Interviewer: A phenylalanine projects from a helix beside an open strand edge on our target, an AB hydrolase-1 domain-containing protein from Amycolatopsis.

The target sequence is: MLAFRETGPSGGVPVVLLHALGSNTGTWDDFAGRLARRVVAVDLPGHGDSAHVENYSLDAMADGVAELLGDEADLVGHSMGGRVAVLLAQRLPGRVRRLVVEDAGHRVHGSRPEEFAAVAGEFLGPA

The starting 88-residue minibinder is: GVRFEADPENLSPAVRRHIARSARIAALLAEAGADALFVPPDGDEDEDPYLTARPLSVSGDRVVLRLRLFDARTGAERWSSRLTVDLP

Structure prediction before any mutation:
Amino acid sequence: MLAFRETGPSGGVPVVLLHALGSNTGTWDDFAGRLARRVVAVDLPGHGDSAHVENYSLDAMADGVAELLGDEADLVGHSMGGRVAVLLAQRLPGRVRRLVVEDAGHRVHGSRPEEFAAVAGEFLGPA
Amino acid sequence: GVRFEADPENLSPAVRRHIARSARIAALLAEAGADALFVPPDGDEDEDPYLTARPLSVSGDRVVLRLRLFDARTGAERWSSRLTVDLP
């Protein structure tokens, strides 16, 4: 099972956060602190505290994350994490409610944290 | 393809590409039951604004979406349209 950090109020549809290649759950600390939601930040395979795997494919990453999803989740993915999130939504119909895709390269959740949290928080809404 | 009710031609080519790519992804996600927000990379300008896509209907290979573009700094809606996406 992948390593993760859970913050915020217990219960409700979680917001699952997926970092970019070369990053870890720490990239989300500011964003997670701005949400009034149950947040689950995940270390993807071979990152942070998660074990290495033999093959680092989108499929392998999606498989690992799928084990942490309950009946429903909202997903936020940055760069590679966004690609994993889109794949999860396609593979698991009805289990991904809302998806935020943060494009490659620049991490807006870090460089413009107030703007990102305001727009993403409004879009995600209540649990 | 993708058909707009409101013409996006007053938007830059980069923003039009962002809309078109996002709409195709959103249509696939709508069949899976997910709403989407697309956040462009950080830059000095608002060339790639924030875009929300919500499904209005899904019928066979046809998805009707509501797309909205927002200026992230002001929260102002820059453009909104219904789009019809025909999936292969």

How do they meet?

Designer: That residue, target Phe123, touches the binder's second strand, which pairs with the target backbone from Arg97 to Asp103. The binder's first helix rests against target Val86. Residues we mention from Val86 upward are the target's, and lower numbers are the binder's. Every structure and binding effect here is computed, not measured.

Interviewer: Would Leu28Arg/Leu37His/Ala72Asp bind less well than the starting design?

Designer: Yes, it is predicted to bind far less well, with no reliable bound arrangement. Leu37 normally nestles among target Val100, Val119, Ala120 and Phe123, where polar histidine probably fits poorly. The other replacements add charges at the interface rim, so the blame may be shared.

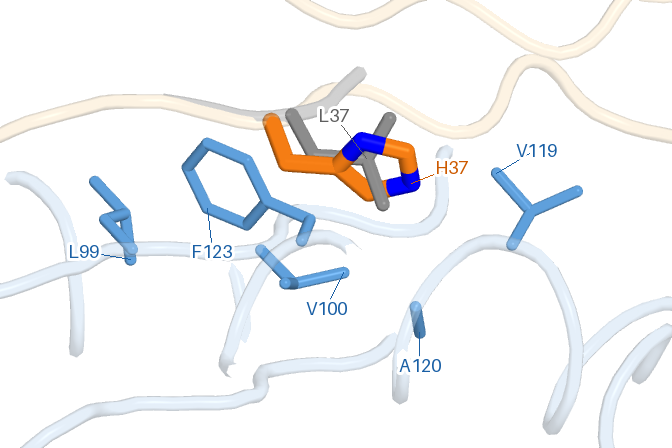
Leu37His is shown with target Val100, Val119, Ala120 and Phe123, the old side chain gray, the new orange and the target's residues blue. Each close-up shows one of several predicted models, with close polar atoms joined by dashes; the text goes by what most predictions agree on, which may be fewer bonds.

Interviewer: Should Asp35Glu bind worse?

Designer: No, it should bind better, and it becomes the current lead. Both strand residues make backbone hydrogen bonds with target Arg97 and Leu99 and lie against Phe123. Glutamate carries the same charge farther out, but the unchanged contacts don't explain the gain.

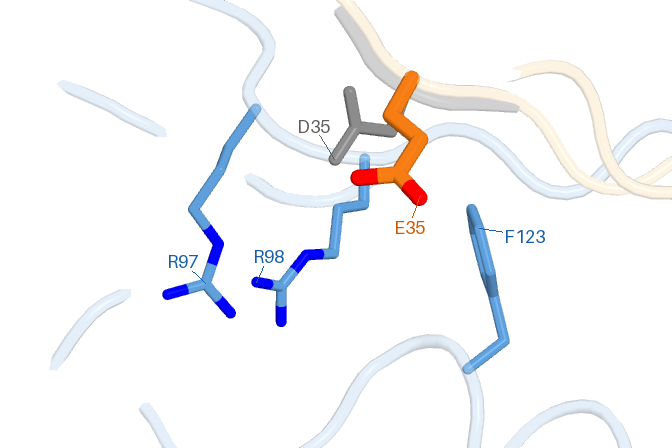
Asp35Glu is shown with target Arg97, Arg98 and Phe123.

Interviewer: Does Ala34Val/Glu35Ala/Val39Ile improve binding?

Designer: No, predicted binding is worse. Ile39 keeps valine's contacts, and Val34 adds target Arg98. However, position 35 loses its backbone bond to Arg97, Ala32 loses its bond to Gly94, and Leu29 shifts from Val86 and Leu99 to Ala89 and Gln90. That end of the interface may be loosening.

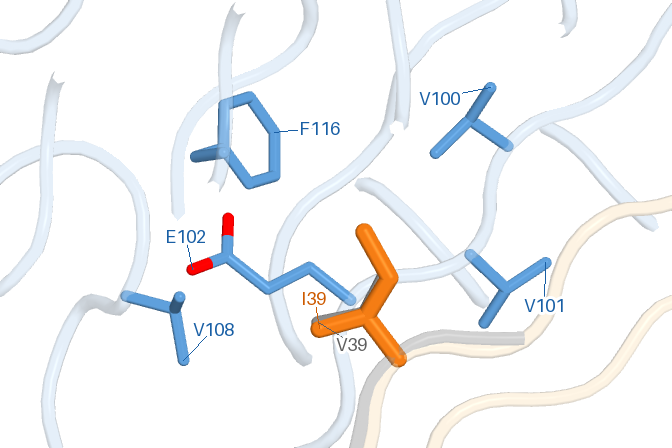
Val39Ile is shown with target Glu102, Val108 and Phe116.

Interviewer: Does Ala34Thr/Val39Pro make the association less stable?

Designer: Yes, the modelled association is less stable. Thr34 gains a hydrogen bond to target Val96's backbone, but position 39 loses its backbone bonds to Val101 and Asp103. Proline lacks the amide hydrogen used in strand pairing, a likely cause, though the binder's first helix also loses contacts.

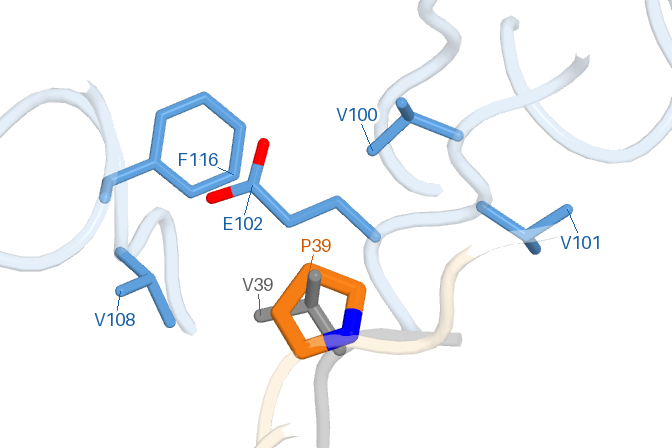
Val39Pro is shown with target Val100, Val101, Glu102 and Phe116.

Interviewer: What does Leu28Phe/Ala34Val/Leu37Ile do to affinity?

Designer: It greatly reduces predicted affinity. Phe28 settles against target Gln90, and Val34 trades Val96 for Ala89 and Pro93. Ile37 keeps the strand pairing but misses Val119 and Ala120. Branching nearer the backbone may spoil its fit, although this round doesn't isolate that.

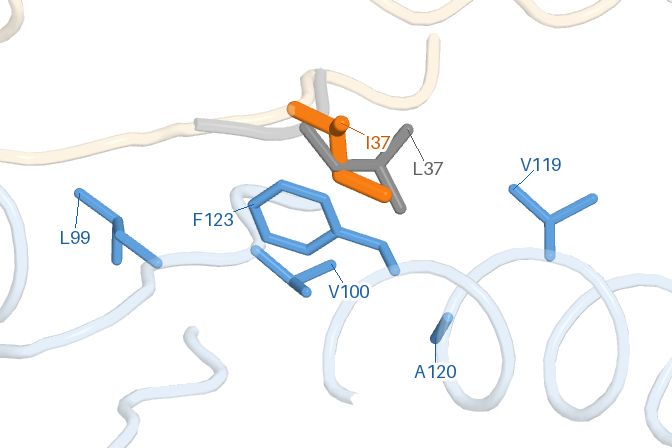
Leu37Ile is shown with target Val100, Val119, Ala120 and Phe123.

Interviewer: Would Leu29Ala/Glu31Gln/Thr52Ile bind less well than the current lead?

Designer: No, it is expected to bind better, and all three carry forward. In the helix, Ala29 gives up most of leucine's contact with target Val86 and Leu99, while Gln31 removes a charge without finding a steady partner. On the third strand, Ile52 meets Phe123 as threonine does. Its greasier surface may suit that ring, but the contacts don't settle the cause.

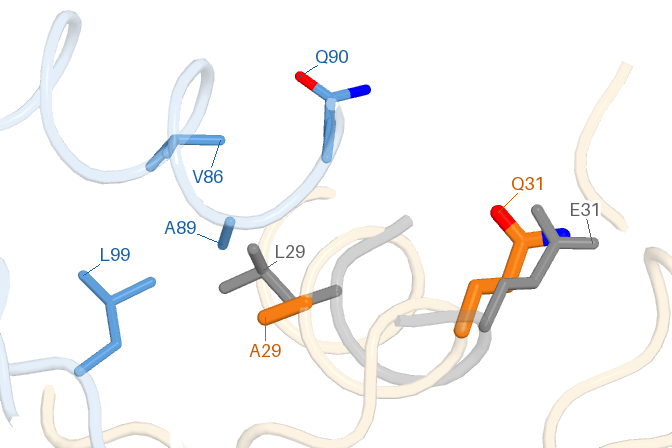
Leu29Ala/Glu31Gln is shown with target Val86, Ala89, Gln90 and Leu99.

Interviewer: Should we expect weaker binding from Ala36Thr/Phe38Val?

Designer: No, predicted binding improves, making this the current lead. Thr36 sits more firmly against target Leu99, while the smaller Val38 only grazes Val101. Leu28 takes over from Ile25 against Val86. Both new side chains favor strand geometry, which may steady the pairing edge.

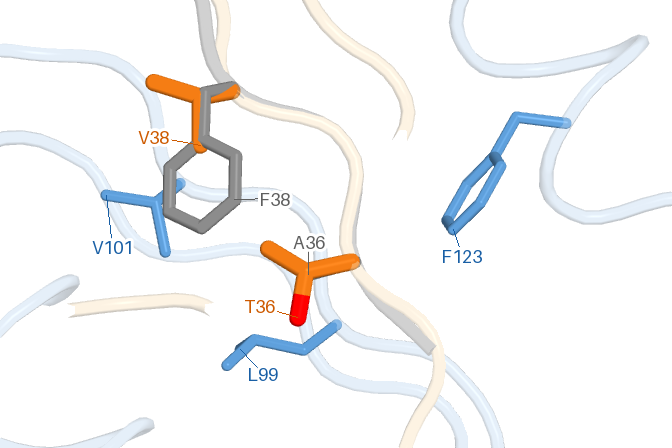
Ala36Thr/Phe38Val is shown with target Leu99, Val101 and Phe123.

Interviewer: Does Ala34Val/Asp48Ala/Arg54Glu bind better?

Designer: No, computed binding stays about the same, so the lead stands. Val34 adds target Arg98, but backbone bonds to Gly94 and Arg97 disappear, perhaps offsetting that. Positions 48 and 54 have no lasting target contact before or after.

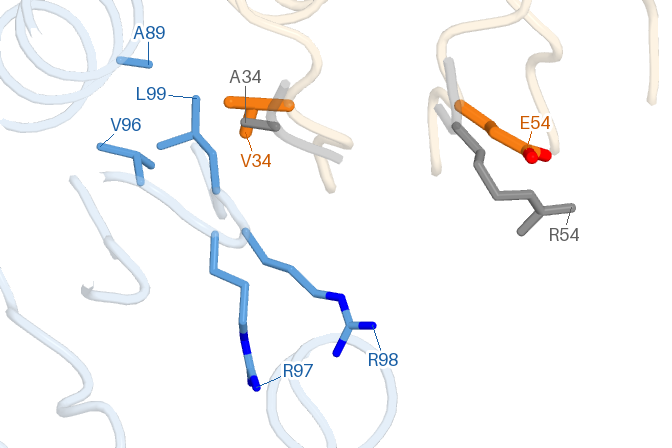
Ala34Val/Arg54Glu is shown with target Val96, Arg97 and Arg98.

Interviewer: Does Pro40Ile/Phe70Trp destabilize the complex?

Designer: Yes, predicted stability falls sharply. Phe70, on the fourth strand, touches target Val119, whereas the bulkier tryptophan finds no steady contact. Ile40 still skims Asp103, but Arg21 loses its salt bridge there. Either the larger ring or the loss of proline's rigidity in the loop could shift the binder.

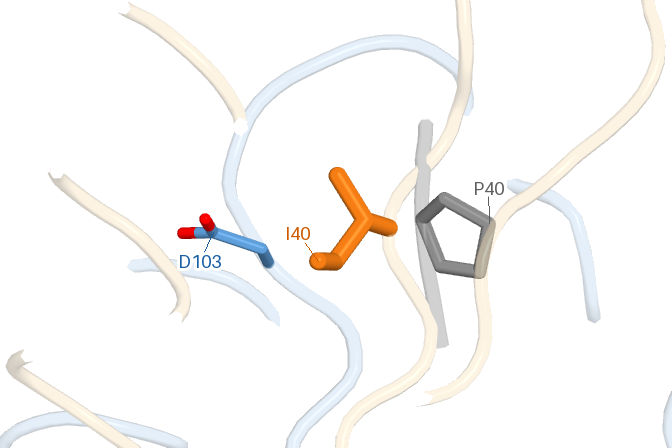
Pro40Ile is shown with target Asp103.

Interviewer: What does Ala34Val alone do to affinity?

Designer: It leaves predicted affinity about the same and isn't kept. This loop residue retains target Val96 and adds Arg98, while neighboring Ala32 loses Ala89 and its bond to Gly94. The extra bulk seems to exchange one contact for another.

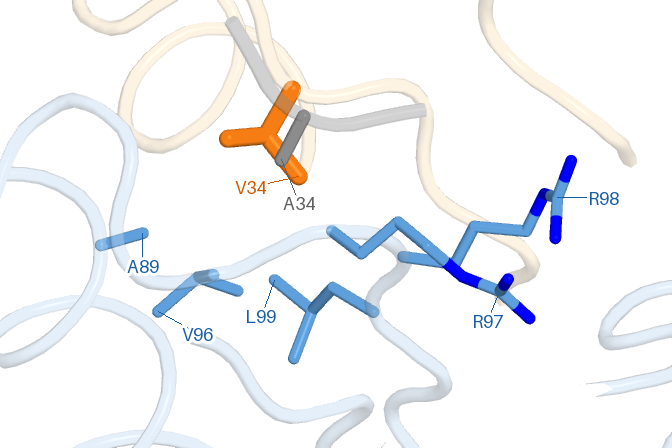
Ala34Val is shown with target Ala89, Val96 and Arg98.

Interviewer: Would Glu45Asp bind less well?

Designer: No, about as well in the prediction, and the lead is unchanged. Neither acidic side chain engages the target from this loop. Nearby Pro41 gains contact with target Gly105, and Asp42 with His106 and Val108, without evident benefit.

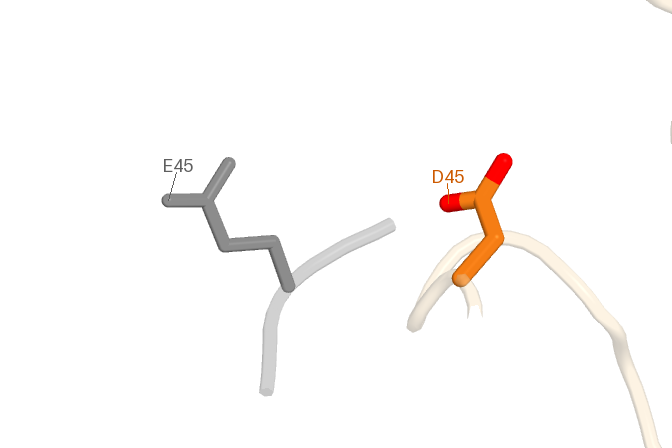
Glu45Asp is shown with the old binder laid onto the new pose and no target residue near enough to draw.

Interviewer: Should Val39Ile/Pro49Val/Leu83Val bind worse?

Designer: No, it is predicted to bind better and becomes the current lead. Ile39 keeps its backbone bonds and target Phe116 but drops Glu102 and Val108. Strand positions 49 and 83 remain without steady target contacts. Elsewhere, Gln31 gains a hydrogen bond to Gln90 and Asp48 a salt bridge to Arg112, while Asp42 loses some contacts. The benefit may therefore be indirect, and no single replacement can claim it.

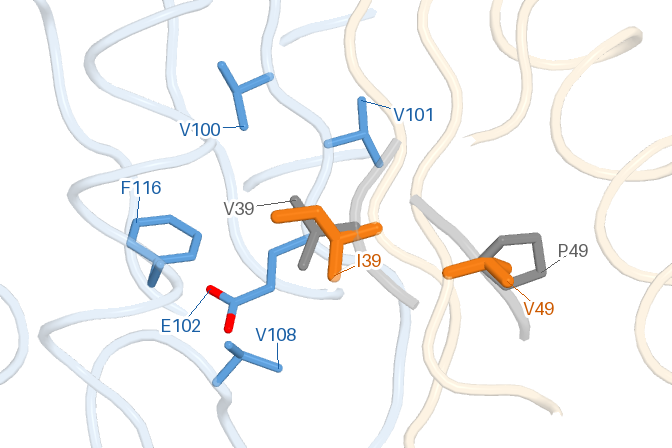
Val39Ile/Pro49Val is shown with target Val101, Glu102, Val108 and Phe116.

Interviewer: Does Asp48Glu strengthen binding?

Designer: No, modelled binding is about the same, so aspartate stays. Either loop residue pairs with target Arg112 while lying near negatively charged Glu115. The longer side chain apparently preserves both attraction and repulsion.

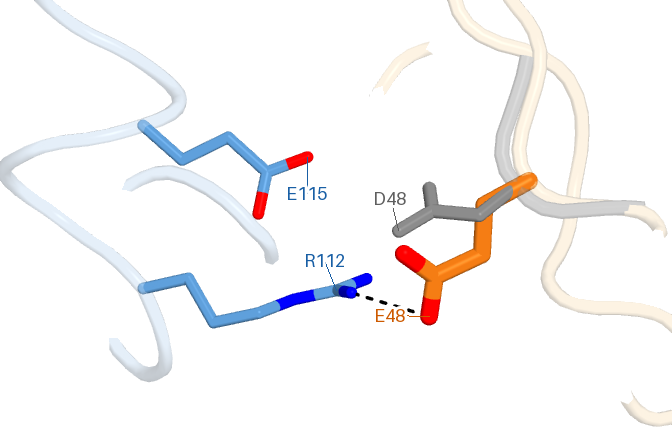
Asp48Glu is shown with target Arg112 and Glu115.

Interviewer: Does Leu37Pro make the association less stable?

Designer: Yes, far less stable by prediction, and no convincing complex emerges. Leucine bonds to the backbone of target Leu99 and Val101 and fills the hydrophobic patch beside Phe123. Proline can neither donate a backbone hydrogen bond nor reach as far, so it probably undermines both roles.

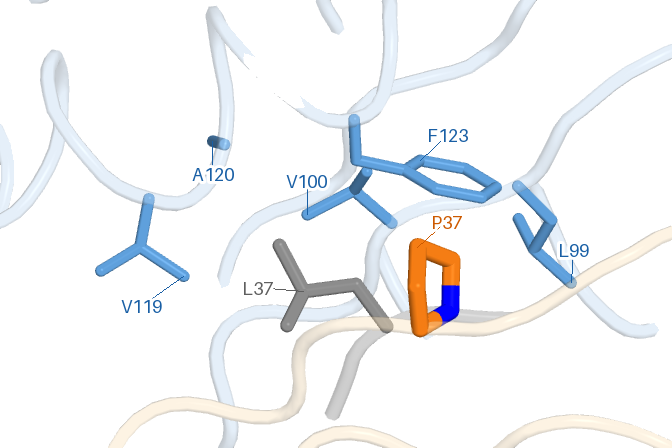
Leu37Pro is shown with target Leu99, Val100, Val119 and Phe123.

Interviewer: How does Gln31Leu/Glu35Thr affect affinity?

Designer: Expected affinity drops steeply, and the binder's placement becomes uncertain. Leucine cannot reproduce Gln31's side-chain hydrogen bonding with target Gln90, and short, branched threonine may fit poorly beside Phe123. Without a dependable structure, both explanations are guesses.

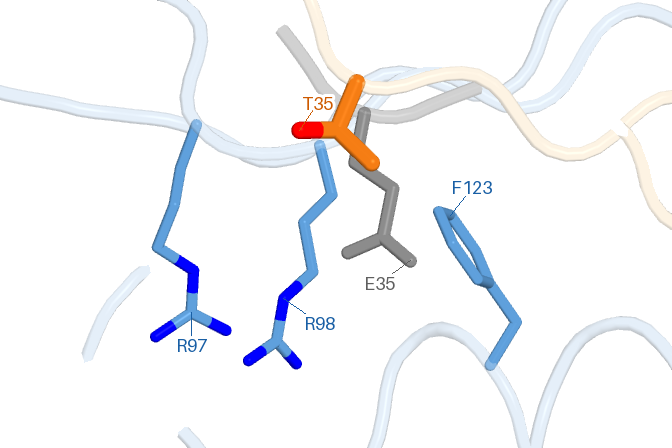
Glu35Thr is shown with target Arg97, Arg98 and Phe123.

Interviewer: Would Arg21Tyr/Thr36Val/Leu37Val bind less well?

Designer: Yes, predicted binding is far weaker. In the helix, Tyr21 touches target Asp103 but cannot keep arginine's salt bridge. Val36 leans on Leu99, while the shorter Val37 stays paired but loses Val119 and Ala120. Helix contacts with Gln90 also go, so several losses may contribute.

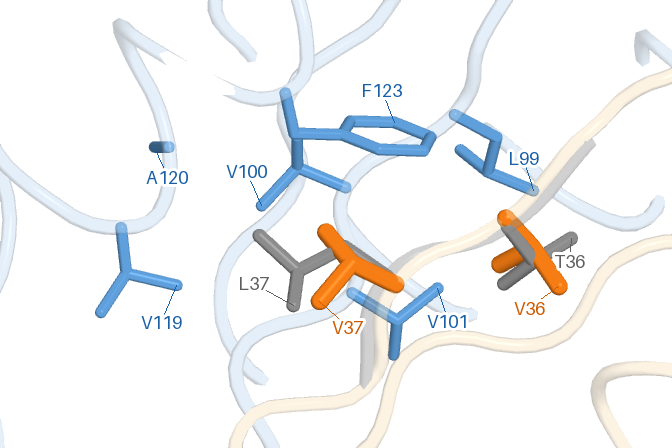
Thr36Val/Leu37Val is shown with target Leu99, Val100, Val119, Ala120 and Phe123.

Interviewer: Which design comes out best overall?

Designer: The one carrying Leu29Ala/Glu31Gln/Asp35Glu/Ala36Thr/Phe38Val/Val39Ile/Pro49Val/Thr52Ile/Leu83Val. It is predicted to bind far better than the start, with a confidently modelled interface.

Its sequence is: GVRFEADPENLSPAVRRHIARSARIAALAAQAGAETLVIPPDGDEDEDVYLIARPLSVSGDRVVLRLRLFDARTGAERWSSRVTVDLP

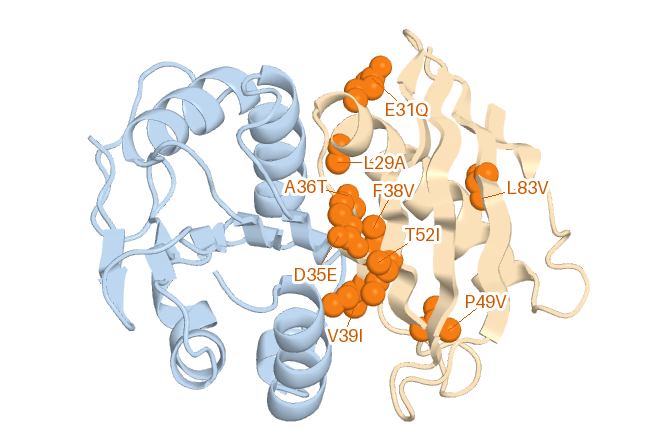
The whole final complex is shown with the target pale blue, the binder pale orange and side chains that differ from the start as orange spheres.

Interviewer: What does this target want from a binder?

Designer: The predictions favor a strand paired to the target's edge through binder positions 35, 37 and 39. Glutamate is preferred at 35, the only improvement isolated on its own. Leucine at 37 reaches from target Val100 to Val119, Ala120 and Phe123, and every variant replacing it fares far worse. Valine or isoleucine at 39 covers Phe116.

Around that strand, the favored design sets Tyr50 and Ile52 against the target helix's hydrophobic face. It also supplies polar partners: Arg21 for target Asp103, Gln31 for Gln90, and either acidic residue at 48 for Arg112. Extra bulk at 34 brings no predicted gain. The predictions argue against proline in the pairing strand and, less directly, against polar, shorter or differently branched side chains at 37.